The starting design was a nanobody directed at a glutaredoxin-like domain from Gammaproteobacteria.

Target sequence: MGAELILYTREGCHLCEQMQRELVILKDWPEFQLRIVDIDEDPALRERFNEKVPVLTLGEDIICCHRLDRHGLAAALRPD

Starting design: QVQLQESGGGLVQAGGSLRLSCAKSGRTFTLGPMGWFRQAPGKEREFVAAILWLAGDTNYADSVKGRFTILRDKGMNTAYLQMNSLEPEDTAVYYCAAAELIRIGGYYFDFWGQGTQVTVSS

A model of the two together, with the target as the first chain:
Amino acid sequence: MGAELILYTREGCHLCEQMQRELVILKDWPEFQLRIVDIDEDPALRERFNEKVPVLTLGEDIICCHRLDRHGLAAALRPD
Amino acid sequence: QVQLQESGGGLVQAGGSLRLSCAKSGRTFTLGPMGWFRQAPGKEREFVAAILWLAGDTNYADSVKGRFTILRDKGMNTAYLQMNSLEPEDTAVYYCAAAELIRIGGYYFDFWGQGTQVTVSS
Repeated sequence: MGAELILYTREGCHLCEQMQRELVILKDWPEFQLRIVDIDEDPALRERFNEKVPVLTLGEDIICCHRLDRHGLAAALRPD
Repeated sequence: QVQLQESGGGLVQAGGSLRLSCAKSGRTFTLGPMGWFRQAPGKEREFVAAILWLAGDTNYADSVKGRFTILRDKGMNTAYLQMNSLEPEDTAVYYCAAAELIRIGGYYFDFWGQGTQVTVSS
């Protein structure tokens, strides 16, 4: 089973839509699963990620904000 | 958990149109893709269409491209399948599907509706 990434988003966020699109077309990458979370459904998430969405995380680590960082994602998905 | 309720099936003449609806209930924080599958008697369930809930990008089986349109209404938590130029070969039980997670490399669905019958007469 591959790593689970979380993409934190907000309604009406075109950068969020773009990052989702870029993630789902990745090929020849380590297997991962993607969960999409709406920050406005949780006051704690809204406070944490306010103007930072889209935020891509693996566990507690933020991989990137606003635009996909392919190098950072590849590094995060490498087995230790 | 997500629960799915299809509606809109029925009997239609060849060349006609139908719109299927699939309302999802439960929490929407997972915002995963939704899709439609169909199963004709004696055949395996086959993919029809899918939509990325957040981005709105769509994907279709070759057999339905240009005739079917998948749509979503985020406010109503509902996906639709607009089926035009229906053919007898489109006769099947149509199933709505939803996923909690997006697995890269394909559409993998975790939740399924009970299905709605579409019958296309010649």

Numbering runs sequentially along each chain, not by an antibody scheme. All structures and binding outcomes here were predicted by computer, and none was measured.

The binder's CDR3 lay along a target strand, where I102 and I104 made backbone hydrogen bonds to target L34 and F32, and E100 formed a salt bridge with target R35. In CDR2, L54, A55 and D57 met the helix bearing target E17, Q20 and R21, while L31 in CDR1 rested on target I36 and D38. Each variant was compared with the template, the best design up to that point.

## Variant 1: I102V

The CDR3 edit I102V lowered predicted affinity. Isoleucine had packed against target V24, L34 and I36, and the variant could not be placed reliably. Valine is one carbon shorter and may have underfilled this hydrophobic patch.

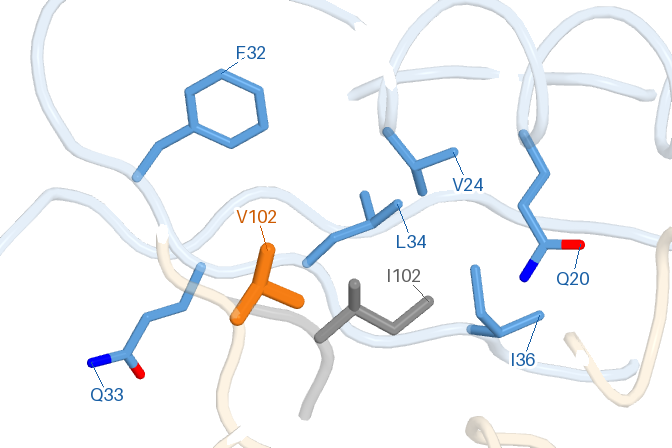
I102V is laid onto the template's pose near target V24, L34 and I36, with the old side chain gray, the new one orange and target residues blue. In every panel, a dashed line is a polar contact in that particular model; a bond that most other predictions lack is treated as absent in the text.

## Variant 2: F29Y and I102V

Predicted affinity was lower when F29Y in CDR1 accompanied I102V. F29 had only grazed target E41, and no dependable pose showed where tyrosine went. Its added hydroxyl did not make up for the valine.

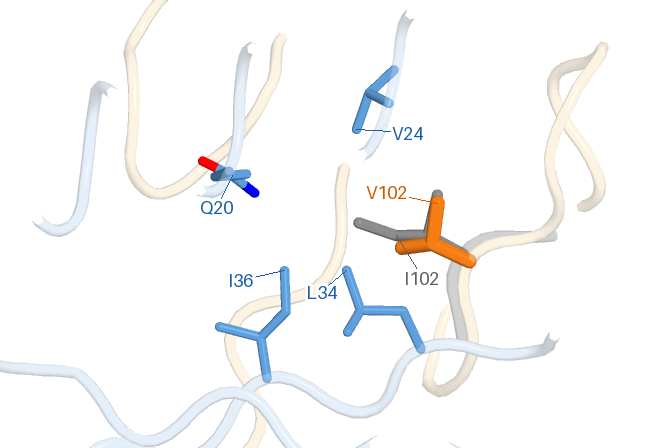
I102V is shown with target Q20, V24, L34 and I36.

## Variant 3: D57Y and R103A

Together, D57Y and R103A gave lower predicted affinity. Binder D57 had formed a salt bridge with target R21, and R103 had leaned on target Q33. Losing either the charge pair or the long side chain could explain the unsettled pose.

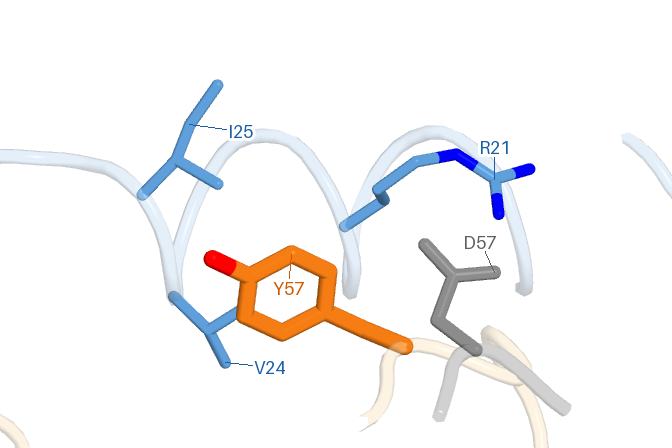
D57Y is shown with target R21, V24 and I25.

## Variant 4: L31M and D57N

With L31M and D57N, predicted affinity fell. Methionine put a more flexible chain where leucine had met target I36 and D38, while asparagine kept aspartate's shape without its charge for target R21. The pose was uncertain, and the two effects could not be separated.

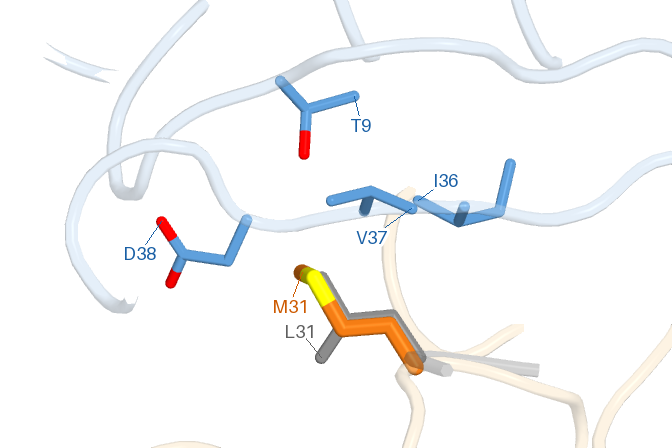
L31M is shown with target T9, I36, V37 and D38.

## Variant 5: L31S and I102F

The pair L31S and I102F also lowered predicted affinity, leaving no trustworthy pose. Both original binder residues had touched target I36. Serine may have offered too little nonpolar surface, or the phenyl ring may have fitted poorly.

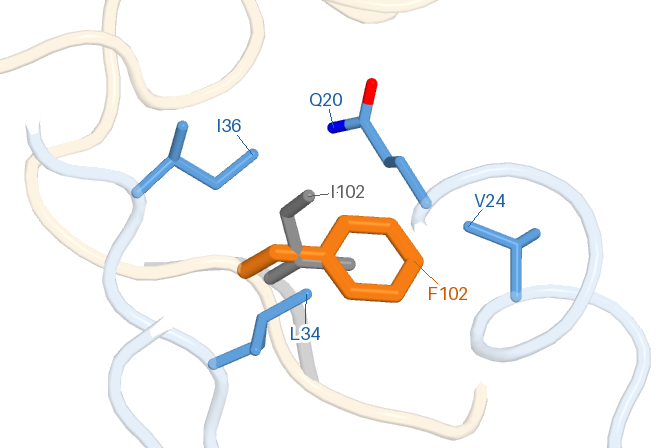
I102F is shown with target Q20, V24, L34 and I36.

## Variant 6: D57G

On its own, D57G reduced predicted affinity. Glycine removed the carboxylate that had paired with target R21, and the binder had no clear placement. All three replacements at this position lacked the negative charge, which suggests that the salt bridge mattered, although glycine may also have loosened the loop.

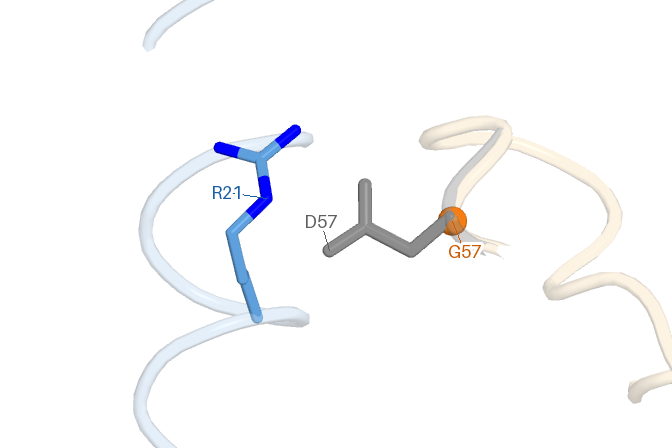
D57G is laid onto the template's pose beside target R21.

## Variant 7: L54R and E100W

Predicted affinity dropped with L54R and E100W. Binder L54 had nestled among target T9, C16, E17 and Q20, and E100 had paired with target R35. No firm pose emerged, perhaps because one edit brought charge into a packed site and the other removed a salt bridge.

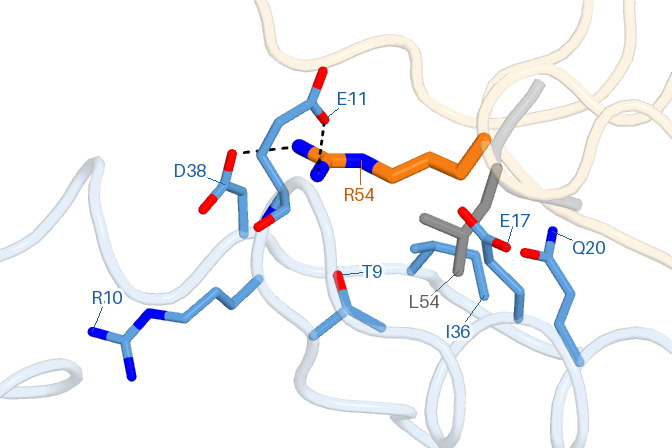
L54R is shown with target T9, E17, Q20 and nearby residues.

## Variant 8: L101D

The single edit L101D gave lower predicted affinity. Leucine had lain against target Q33 and R35. Aspartate might have paired with that arginine, but the pose was unreliable, suggesting that nonpolar contact served better here than another charge.

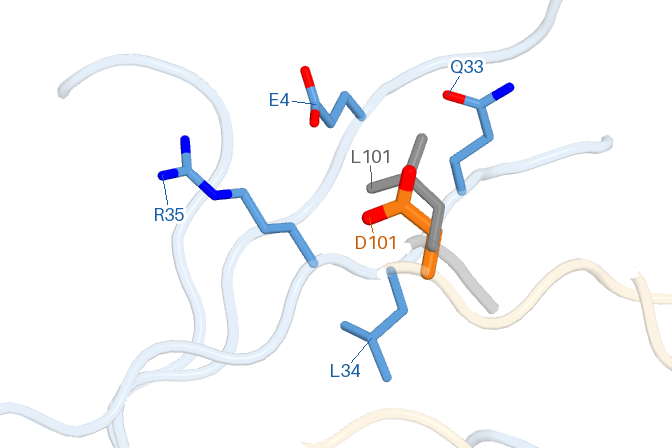
L101D is shown with target E4, Q33, L34 and R35.

## Variant 9: L31I and L52A

Combining L31I with L52A lowered predicted affinity and left the placement in doubt. Isoleucine changed the branching of the side chain facing target I36 and D38. Binder L52 had only skimmed target Q20 and V24, though shrinking it may have affected the shape of CDR2.

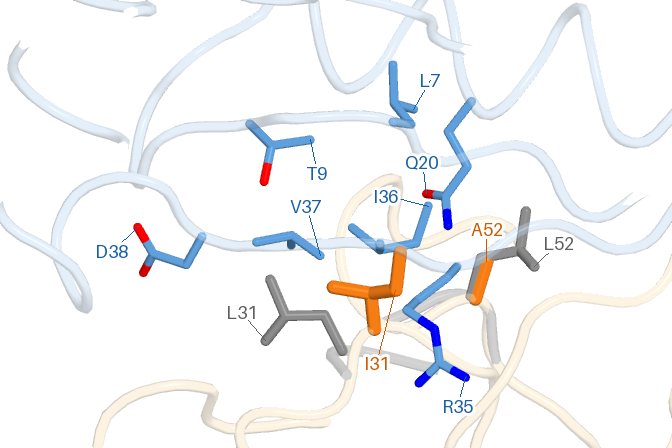
L31I and L52A are laid onto the template's pose near target Q20, I36 and D38.

## Variant 10: L52M and I104L

Predicted affinity was higher with L52M and I104L, and this variant became the template. Binder M52 just brushed target Q20. L104 kept the packing on target V24 and F32 but lost the backbone hydrogen bond to F32, while binder L101 gained contact with target E4. These contacts do not clearly explain the gain or assign it to either edit.

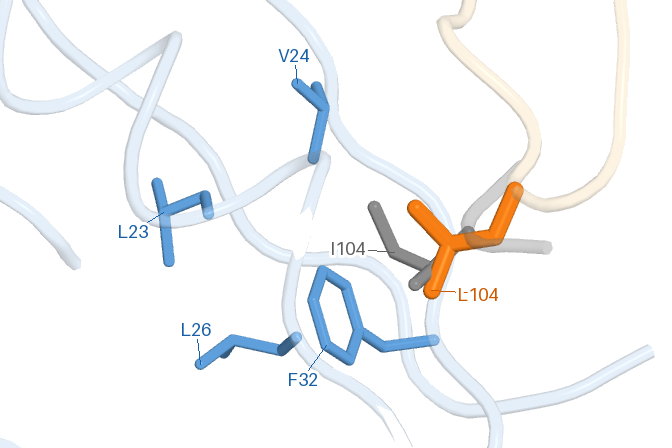
I104L is shown with target L23, V24, L26 and F32.

## Variant 11: G105R

Adding G105R in CDR3 raised predicted affinity, and the edit was carried forward. Glycine had made no steady contact, whereas arginine lightly touched target K27. Binder L101 lost its contact with target E4. So faint a touch explains little, and replacing a flexible glycine may instead have steadied the loop.

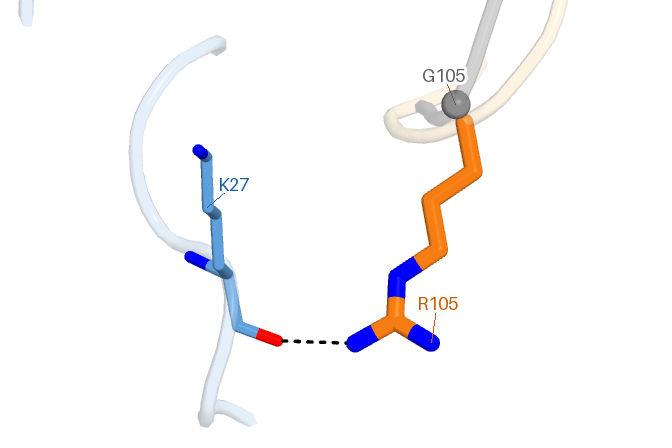
G105R is shown beside target K27.

## Variant 12: L101G and L104V

With L101G and L104V, predicted affinity was far lower. The edits trimmed the binder's side chains facing target Q33 and R35 at one site, and V24 and F32 at the other. No credible pose remained, plausibly because CDR3 had lost too much packing surface.

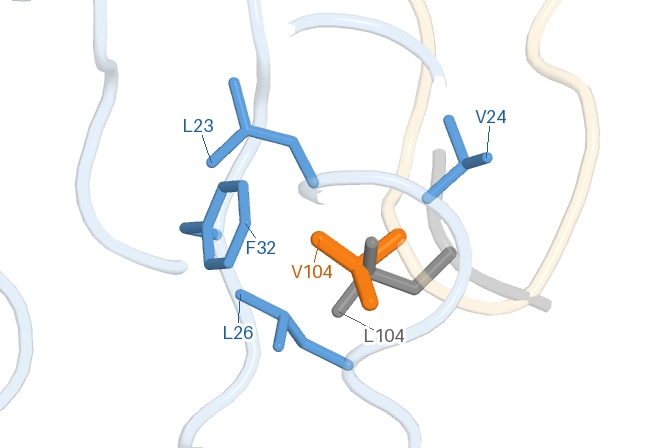
L104V is shown with target L23, V24, L26 and F32.

## Variant 13: L54I and R103Y

The edits L54I and R103Y led to lower predicted affinity. Leucine had packed on target C16, E17 and Q20, but isoleucine only grazed the last two. Y103 traded a hydrogen bond to target Q33 for packing against it, and binder L101 regained target E4. The looser fit at position 54 is a plausible cause, since isoleucine branches closer to the backbone.

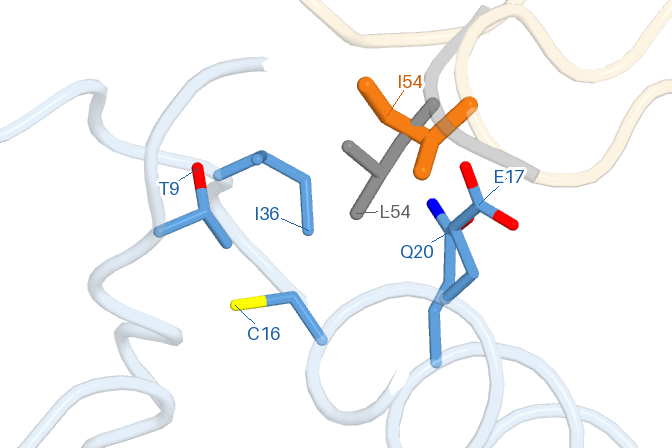
L54I is shown with target T9, C16, E17, Q20 and I36.

## Variant 14: I102L and R105Q

Predicted affinity fell sharply with I102L and R105Q. In the template, I102 packed on target Q20, L34 and I36. Leucine kept its packing and backbone bond with L34 but exchanged Q20 and I36 for V24. Q105 only brushed target K27 and E31, and binder T30 picked up target R35. Altered packing at position 102 may have been costly, but the loss of arginine could also have contributed.

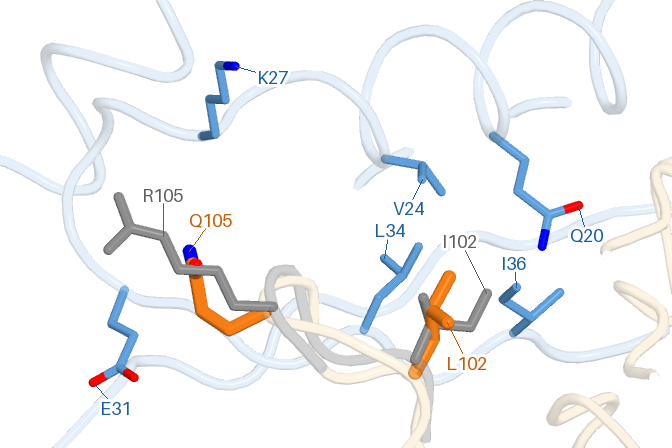
I102L and R105Q are shown with target Q20, V24, K27, E31, L34 and I36.

## Variant 15: F29K and R103Y

Pairing F29K with R103Y gave far higher predicted affinity and a new template. F29 had no steady contact, but lysine formed salt bridges with target D38 and E41 and packed on E41. Y103 again lay against target Q33 in place of the hydrogen bond, and binder L104 reached target L26. Matching a positive charge to the acidic patch is the likeliest explanation, though neither edit was tested alone.

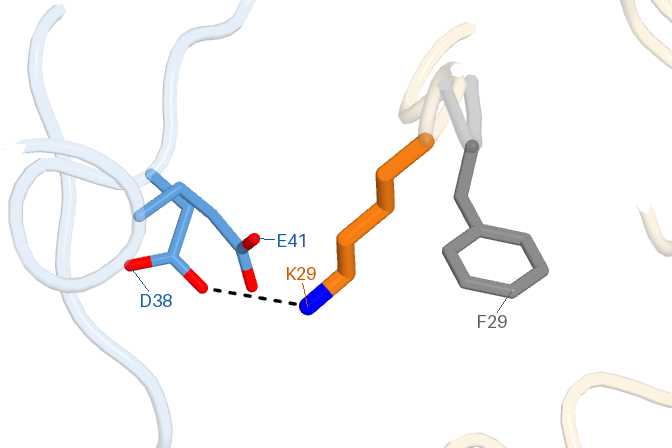
F29K is shown with target D38 and E41.

## Variant 16: K29V and R105L

Predicted affinity was much lower with K29V and R105L, and the pose became uncertain. Valine could not reproduce the salt bridges to target D38 and E41. Nor could leucine's side chain supply the hydrogen bond that R105 had by then made to the backbone of target K27. Either loss may have contributed.

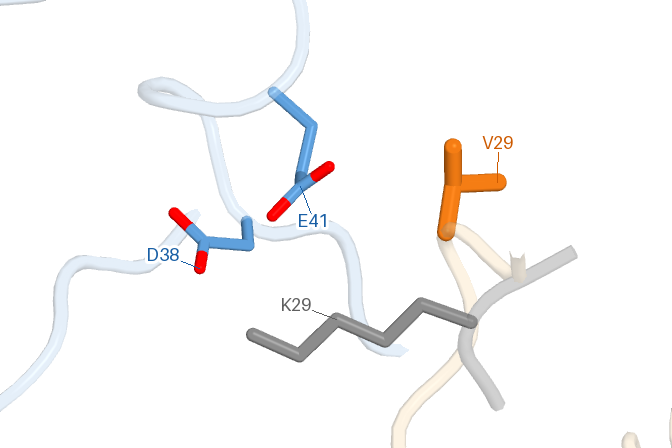
K29V is laid onto the template's pose near target D38 and E41.

## What this target wants from a binder

The best design was variant 15, carrying F29K, L52M, R103Y, I104L and G105R. Its predicted affinity was far higher than that of the starting design, and its interface was modelled with moderate confidence.

Final design: QVQLQESGGGLVQAGGSLRLSCAKSGRTKTLGPMGWFRQAPGKEREFVAAIMWLAGDTNYADSVKGRFTILRDKGMNTAYLQMNSLEPEDTAVYYCAAAELIYLRGYYFDFWGQGTQVTVSS

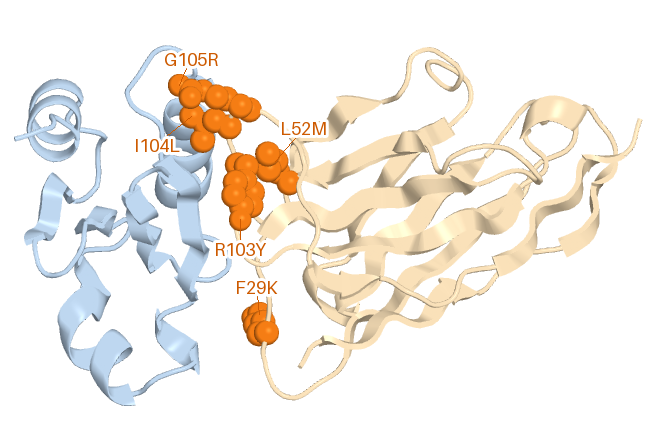
The final complex is shown with the target pale blue, the binder pale orange and side chains that differ from the start as orange spheres.

The predictions favored a nonpolar CDR3 along the target's strand. Binder I102 packed on target Q20, L34 and I36 and bonded to the backbone of L34, L101 covered target Q33 and R35, and L104 met target V24, L26 and F32. On either side, binder L31 rested on target I36, V37 and D38, and L54 on target C16, E17 and Q20.

Around this core, the predictions favored complementary charges: binder K29 for target D38 and E41, D57 for target R21, and E100 for target R35. The final design also paired framework K74 with target E17, set Y103 against target Q33 and placed R105 at the backbone of target K27.

The predictions argued against removing the charges at binder positions 29, 57, 100 and 105, shrinking the CDR3 hydrophobic residues, or making L101 acidic. Even conservative replacements of L31, L54 or I102 appeared only in variants with lower predicted affinity, although most of that evidence came from paired edits.